Student: The target is hydroxymethylpyrimidine kinase from Hyphomicrobiales, with this sequence: MALRREPHVLVVGGSDSSGGAGIARDIETVSAFGLRSCLAITAVTVQTHSAVEHVKLVPSELVAAQMRAAFAANAVAAVKIGMIGTSAAVEAVGAVLVNRQVPVILDPVLASTSGRNLLADDAINMLRHDLMPICRLVTPNLVELAAFTGSSPAADEEGACRQAEELSRTVRTAVLVKGGHAQGTRCVDVLLQPNQPAVRFEAPRLPREMRGTGCMMASAVAASLALGASLEASVRQAKQHVFDALAGSKDIGPIS
The starting binder has this one: MREKFRKRFRKKGEEGDPDGQDDLMMEARNYIADEFGLSDAQANELKLAELQFRFDLRKEPNYGSMTADEIADLTWDFLEKKAAEIKQ

This is the structural model for those sequences.
């Protein structure tokens, strides 16, 4: 068709007053892929680069209303979900998305990069039951993966893959395990899908740090899917984007 | 497998463990998808139907008065019927 509405990525998540993570990072990432964002804010947070000082959650009905308004206003080609906060909000988000035929990427954030717990413990199970089954991809780190499988964080790649395979089979959703092992000069992420062989993604480990790389990874996958790439290609493009951002960063941070 | 599901579902209900009950529903869904030989696309269709079933069930006016056995039987009946429809 000669005229179509410009595709948008719907970003569902919290604001980070420092700009280091959250919706601001997601918008930057989606824009870097040449796409527009629309938003559903789940929380307003007072954050510095070293701490989360305050979190004001948005009522779940208002989160759902924002999402419905975003869908009504735009051609939404993918959804990226970050911080949600409560089981009620998880349920509300799931109810909006369950019958939408768009790829949904979940970054299942349990805590801020500064260590503040951002998801209520009772919401972990609701994420698994109500939201992950809707998703095209879930992108846990090792700690998050262990929490969703009722386990301790895996000590090696084999253990992480076992946990991810269990989760992927249970919810029937692709799982990208971030940081598959903690040693060496390589960073390894592994994609597990039901009834498919694992796919490994390696990159050189850089002596750099920046906040929001998890947000960047998930929103880059969402943007790449919105542009029509396959899931595997989208993960590869997202890893390259994060690598390039880290390579250009001047910040020296802790080992993650 | 139906009777095992019903007994486990009832036990989780007696324990006041709705998360455990939801886990059992997902388990039952995966079992039934395999039992009916559903393709990956068909199993995903059953998955989303099961999730919508749970959302709809929670909205029923009498949901709070339903027994664990009633919910388990409704769930299993729904899954078998839906899987059969999808397979065709």

Tutor: Nobody has measured binding here; the structures and the effects of each swap alike are what a structure prediction model puts out.

Student: Trial 1 makes one swap in the starting design, Leu51→Trp on helix 3. What happens?

Tutor: It is far less likely to bind, by the model, so the starting design stays the running best. Leu51 packs against the target's Val98, Asp130 and Ile134. With Trp51 the model finds no placement it trusts, so there are no new contacts to read. Trp is much larger than Leu, and probably too bulky for this spot.

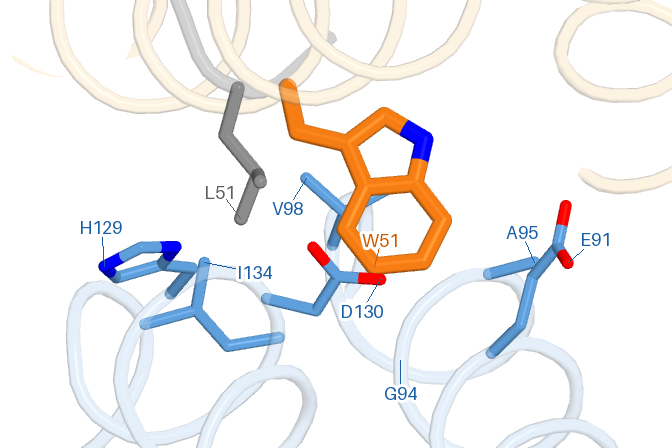
Leu51→Trp, with the old side chain in gray, the new one in orange and the target's residues, including Val98, Asp130 and Ile134, in blue. Here and below, any dashes link polar atoms that lie close in one sampled model; the description keeps to bonds found in a majority of the models.

Student: Trial 2 goes back to the starting design and combines Asp23→Thr + Met26→Asp on helix 2 with Arg54→Ser on helix 3. How does that do?

Tutor: By the model, this trio is far less likely to bind, and none of it is kept. Before the swaps, Asp23 forms a salt bridge with the target's Arg128 and a hydrogen bond to His129, Met26 packs on His129, and Arg54 pairs with Asp130 while hydrogen-bonding to the backbone of His129. Afterwards no pose is reliable. Giving up two charge pairs may well hurt, but the trial can't say which swap matters most.

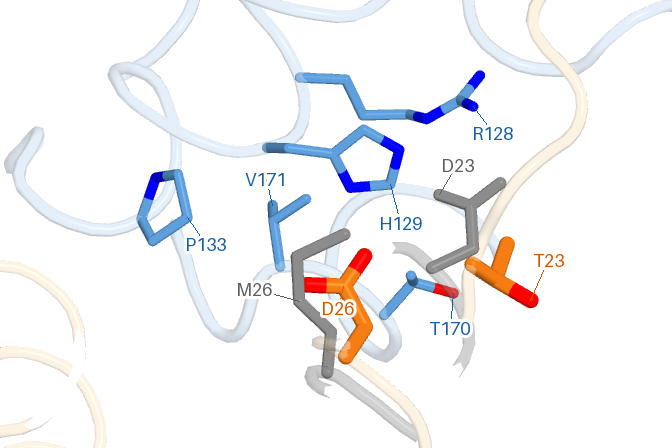
Met26→Asp and Asp23→Thr, drawn with the target's Arg128, His129, Pro133, Thr170 and Val171.

Student: In trial 3, position 51 changes again, this time Leu51→Glu. Is an acid any different there?

Tutor: The outcome is again far less likely to bind, by the model, and the starting design remains the running best. Leu51's nonpolar packing on the target's Val98, Asp130 and Ile134 is replaced by nothing the model can place with confidence. A negative charge beside Asp130 and two nonpolar residues is a plausible cause.

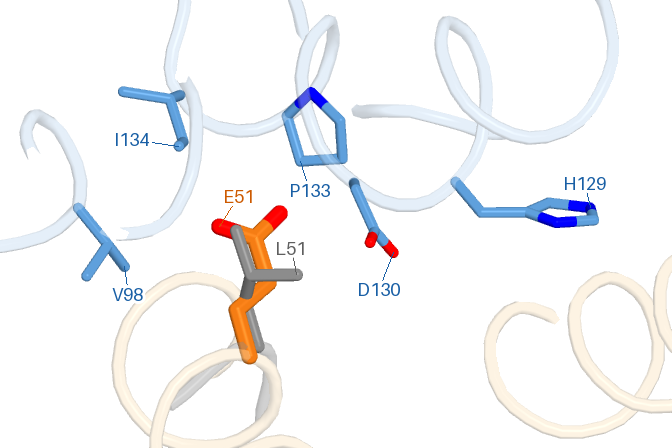
Leu51→Glu, laid onto the earlier design's pose, with the target's Val98, His129, Asp130, Pro133 and Ile134.

Student: Trial 4 moves to helix 1, with Phe9→Met. What does the model say?

Tutor: It is more likely to bind, by the model, and Met9 is carried forward in a new running best. The contacts don't explain why: neither Phe9 nor Met9 holds any steady contact with the target. The one change listed is elsewhere, where the binder's Asp22 gains a hydrogen bond to the target's His129.

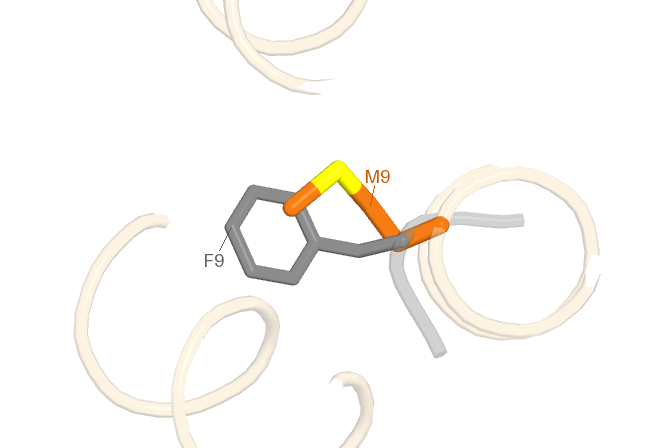
Phe9→Met, where no target residue is close enough to be drawn.

Student: Trial 5 adds three swaps to that design: Asp23→Ser + Arg29→Ile on helix 2, and Gln52→Lys on helix 3. Better or worse?

Tutor: Far less likely to bind, by the model, so all three are dropped. In the running best, Asp23 pairs with the target's Arg128, Arg29 hydrogen-bonds to the backbone of Thr170, and Gln52 only brushes Val98 and Asn99. The variant has no dependable pose. Losing the charged side chains at 23 and 29 could be to blame, though nothing here separates the three.

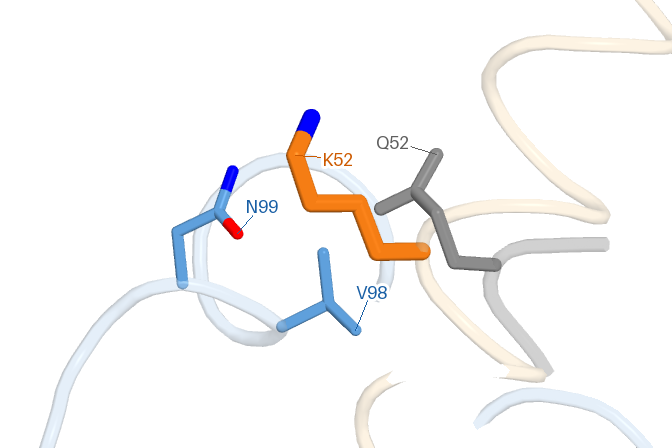
Gln52→Lys, with the target's Val98 and Asn99.

Student: Trial 6 is a single swap on helix 2, Asp22→Thr. Does it matter?

Tutor: Yes: the design becomes far more likely to bind, by the model, and Thr22 joins Met9 in the running best. Asp22 hydrogen-bonds to the target's His129 and packs on it; Thr22 keeps only the packing. Meanwhile the binder's Met26 now also packs on Thr170 and Val171. In the starting design Asp22 lies close to the target's Asp130, so removing a like charge may be part of the gain.

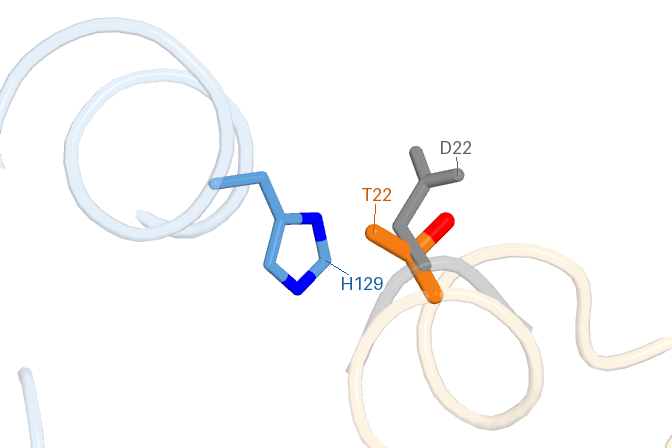
Asp22→Thr, beside the target's His129.

Student: Trial 7 turns to helix 3, with Lys47→Thr. What follows?

Tutor: A design far less likely to bind, by the model; Lys47 stays. Its side chain hydrogen-bonds to the backbone of the target's Pro133 and Arg172 and packs on both. With Thr47 no pose is trustworthy. Thr is polar but much shorter, so it probably can't replace what Lys does.

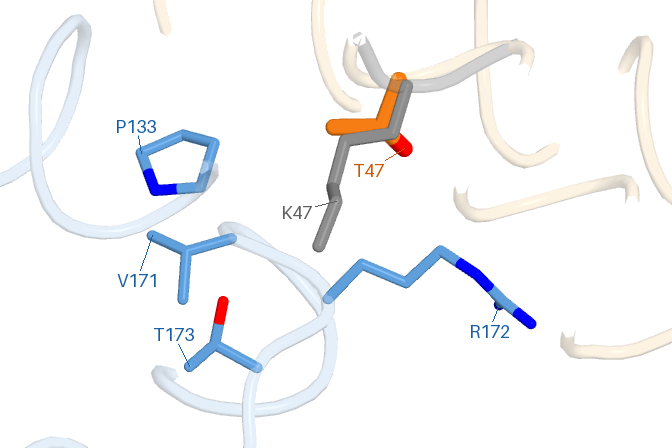
Lys47→Thr, laid onto the earlier design's pose, with the target's Pro133, Val171, Arg172 and Thr173.

Student: Trial 8 tries a longer side chain at the same place, Lys47→Met. Does length rescue it?

Tutor: No, this too is far less likely to bind, by the model, and the running best is unchanged. Met47 still packs on the target's Pro133, but the packing on Arg172 and both hydrogen bonds to the target's backbone are gone. The binder's Phe55 picks up packing on Ala95, which doesn't make up for it. Met lacks Lys's polar, charged end, the likely weakness.

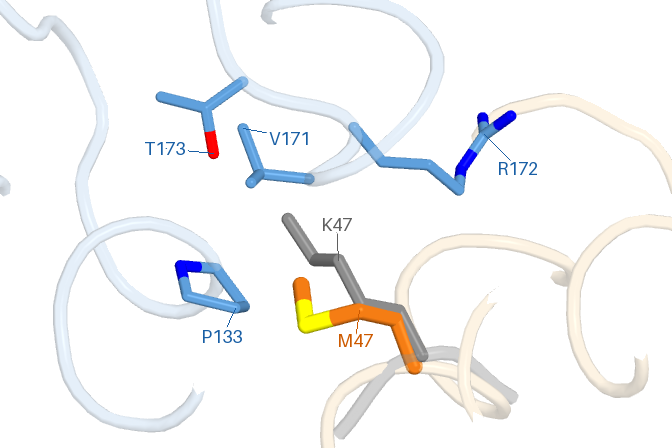
Lys47→Met, with the target's Pro133, Val171, Arg172 and Thr173.

Student: Trial 9 combines Arg29→Ile on helix 2 with Asn44→Lys + Gln52→Glu on helix 3. How does the set fare?

Tutor: Badly: it is far less likely to bind, by the model, and nothing is carried forward. Ile29 loses Arg29's hydrogen bond to the backbone of the target's Thr170. Lys44 gains hydrogen bonds to the backbone of Cys135 and Arg172, where Asn44 had only a light touch on Arg172, and Glu52 packs on Val98. Elsewhere the binder's Asp19 and Met26 lose packing on His129 and Val171. Placing Lys44 near the like-charged Arg172 may cost something, but the three swaps can't be told apart.

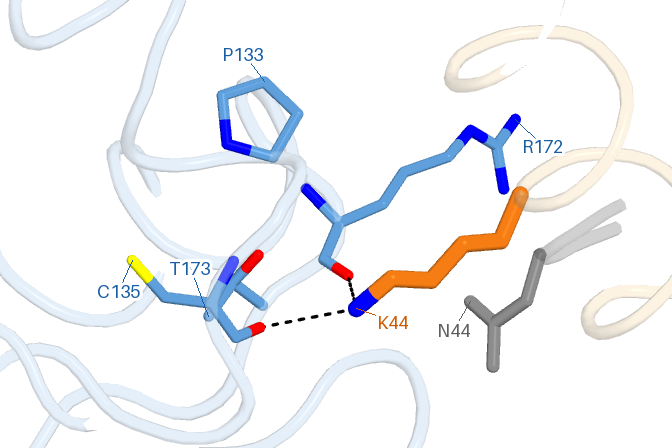
Asn44→Lys, with the target's Pro133, Cys135, Arg172 and Thr173.

Student: Trial 10 takes Asp19→Ser + Arg29→Met on helix 2 and Phe55→Met on helix 3. And the result?

Tutor: By the model it is far less likely to bind, and the running best stands. Asp19 hydrogen-bonds to the target's Asn125 and packs on it and His129; Arg29 reaches the backbone of Thr170; Phe55 packs on Val98 and Asp130. The variant gets no credible pose, so the blame can't be assigned. Two charged side chains are lost together, which may contribute.

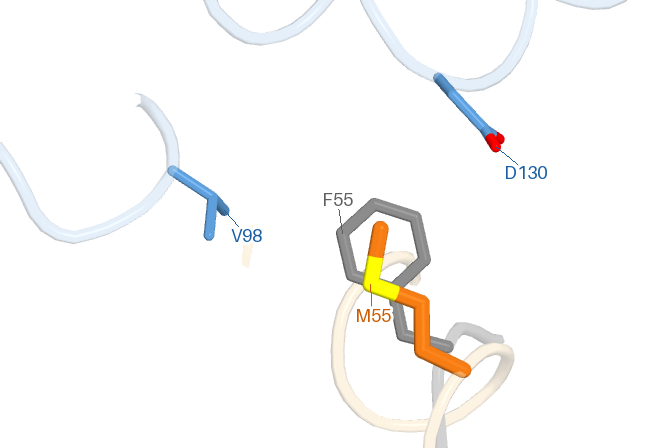
Phe55→Met, laid onto the earlier design's pose, with the target's Val98 and Asp130.

Student: Trial 11 changes position 55 alone, Phe55→Arg. What does a charge do there?

Tutor: Very little: it is about as likely to bind as the running best, by the model, and Phe55 is kept. Phe55's packing on the target's Val98 and Asp130 gives way to a salt bridge between Arg55 and Asp130, while the binder's Leu51 loses its packing on Ile134. A gain in charge pairing probably offsets the lost nonpolar contact.

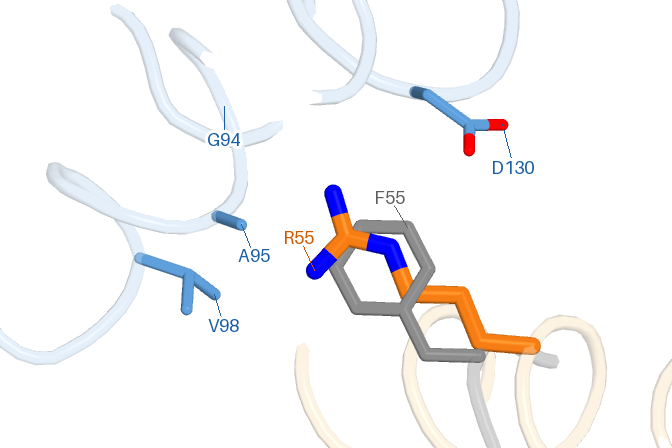
Phe55→Arg, with the target's Gly94, Ala95, Val98 and Asp130.

Student: Trial 12 swaps Arg54→Gln, also on helix 3. Is the charge needed?

Tutor: It seems so, since the variant is far less likely to bind, by the model, and Arg54 stays. Arg54 makes a salt bridge with the target's Asp130 and hydrogen-bonds to the backbone of His129; Gln54 has no steady contact. The binder's Leu48 and Gln52 gain packing on Val98, yet Arg29 loses its hydrogen bond to Thr170. Gln is polar but uncharged, so it can't form that salt bridge.

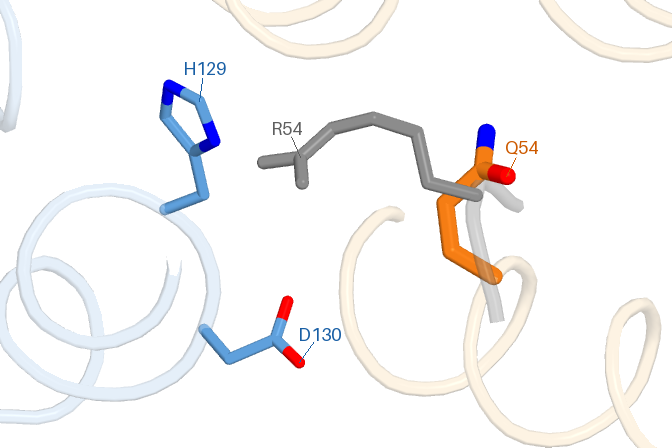
Arg54→Gln, with the target's His129 and Asp130.

Student: Trial 13 returns to helix 2, with Thr22→Asn. Can another small polar residue serve?

Tutor: Not as well: it is less likely to bind, by the model, though the drop is smaller than in many trials, and Thr22 is kept. Asn22 still packs on the target's His129, and the backbone of the binder's Asp19 gains a hydrogen bond to that residue. Met26, however, loses its packing on Val171. Asn is more polar than Thr, which may suit this packing spot less.

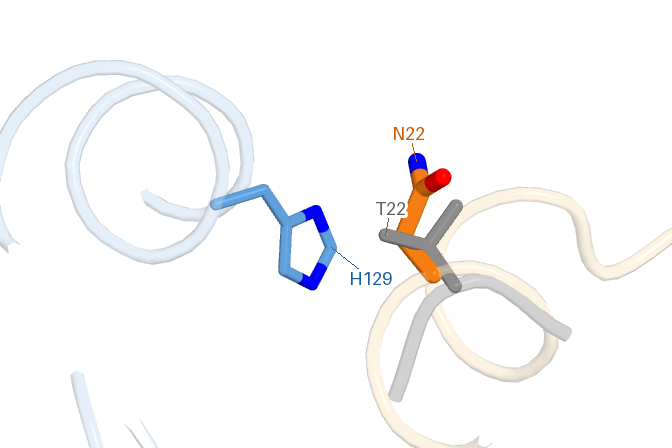
Thr22→Asn, beside the target's His129.

Student: Trial 14 makes three swaps on helix 3: Asn44→Asp + Leu48→Met + Phe55→Met. Where does that leave us?

Tutor: With a new running best: the trio is more likely to bind, by the model, and all three are carried forward. Asp44 forms a salt bridge with the target's Arg172, which Asn44 only grazed. Met48 packs on Val98 and Ile134, firmer than Leu48's light contact with Pro133 and Ile134. Met55 packs on Val98 and Asp130 just as Phe55 did. The new charge pair is a likely contributor, but the credit belongs to the set.

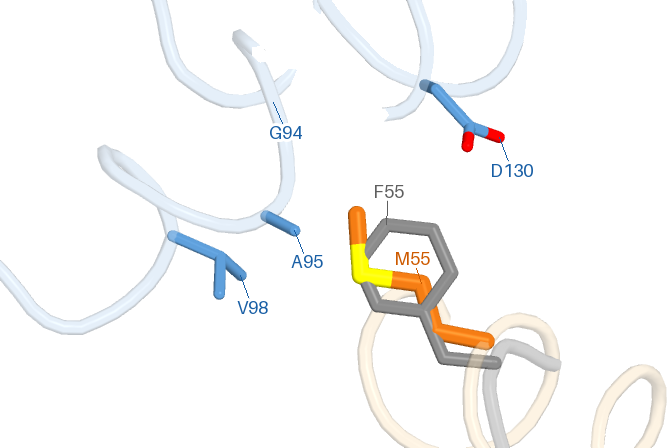
Phe55→Met, with the target's Gly94, Ala95, Val98 and Asp130.

Student: Trial 15 tests one of those positions alone, Asp44→Pro. What changes?

Tutor: The design becomes far less likely to bind, by the model, so Asp44 remains. Pro44 has no steady contact, and the salt bridge to the target's Arg172 disappears. So do the hydrogen bond from Asp40's backbone and Ala43's packing, both on Arg172. Pro has no charge to offer, but it also fits poorly within a helix, so this trial doesn't isolate the salt bridge.

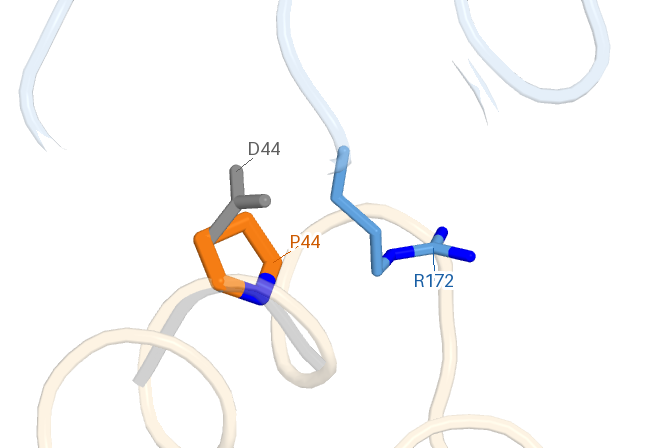
Asp44→Pro, beside the target's Arg172.

Student: Trial 16 is Asp40→Asn, near the start of the same helix. Does losing that charge matter?

Tutor: Hardly: the odds of binding are about the same, by the model, and the running best keeps Asp40. Both residues hydrogen-bond to the target's Asn195, and both make a backbone hydrogen bond to Arg172. With the contacts unchanged, the charge itself appears to count for little here.

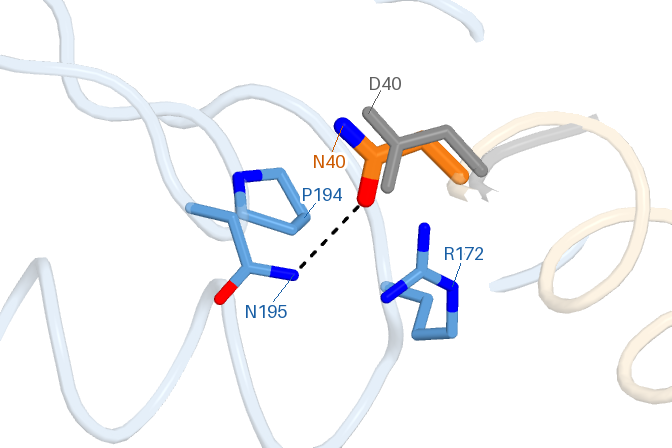
Asp40→Asn, with the target's Arg172, Pro194 and Asn195.

Student: Trial 17 puts a branched nonpolar residue at 47, Lys47→Ile. How does it compare?

Tutor: It is far less likely to bind, by the model, and Lys47 is kept. Ile47 still packs on the target's Pro133 and Arg172, but Lys47's hydrogen bonds to their backbone are lost. Around it, Asp40 loses both its hydrogen bonds, while the binder's Asp34 gains a salt bridge with Arg172. Packing alone seems not to be enough at this position.

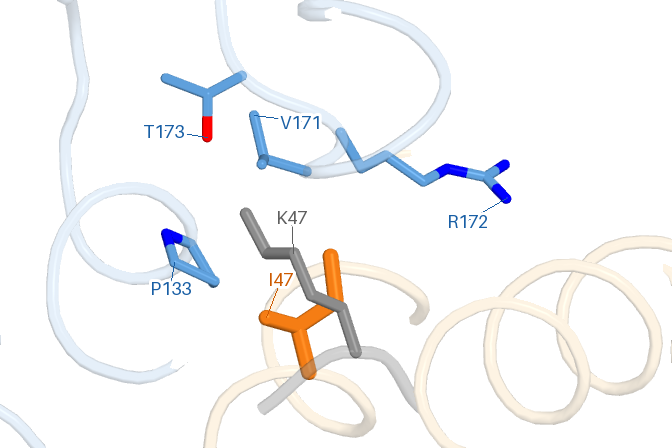
Lys47→Ile, with the target's Pro133, Val171, Arg172 and Thr173.

Student: Which design comes out on top overall?

Tutor: The one from trial 14, carrying Phe9→Met, Asp22→Thr, Asn44→Asp, Leu48→Met and Phe55→Met. It is far more likely to bind than the starting design, by the model. Its sequence is: MREKFRKRMRKKGEEGDPDGQTDLMMEARNYIADEFGLSDAQADELKMAELQFRMDLRKEPNYGSMTADEIADLTWDFLEKKAAEIKQ

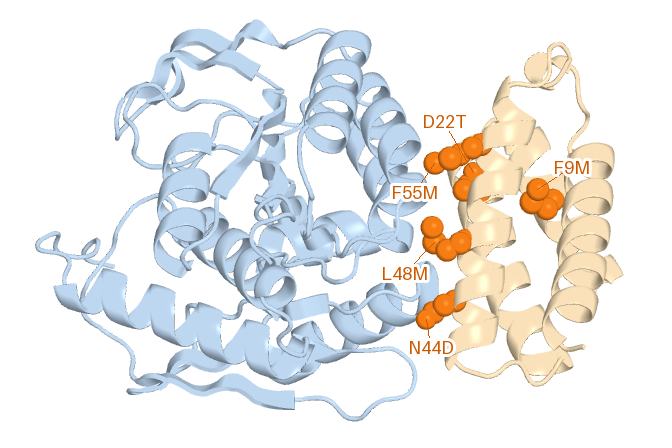
The whole final complex, with the target in pale blue, the binder in pale orange and the side chains that differ from the start as orange spheres.

Student: So what does this target want from a binder?

Tutor: The predictions favor two binder helices, 2 and 3, that match charges around a modest nonpolar patch.

The clearest demands are on helix 3. Position 47 wants Lys, long and able to hydrogen-bond to the backbone of the target's Pro133 and Arg172; Thr, Met and Ile all do far worse. Position 51 wants a mid-sized nonpolar side chain such as Leu against Val98 and Ile134, neither bulky Trp nor acidic Glu. Position 54 wants Arg, facing Asp130; uncharged Gln fails alone.

Position 44 favors Asp near Arg172. Pro is poor there, while Lys fails only in company, so its own effect is unknown. Position 55 is forgiving: Phe and Arg come out about even, and Met works within the winning trio. Met48 comes from that same trio, so its share is unsettled. Position 40 accepts Asp or Asn.

On helix 2, position 22 favors small Thr over Asn or Asp, packing on His129. Asp19, Asp23, Met26 and Arg29 all touch the target, but they change only in groups that fail, so keeping them is the cautious choice rather than a proven need. Met9 helps for reasons the contacts don't show.

What to avoid, then, is an acid beside Asp130, the loss of Arg54's charge, and trading Lys47 for packing alone.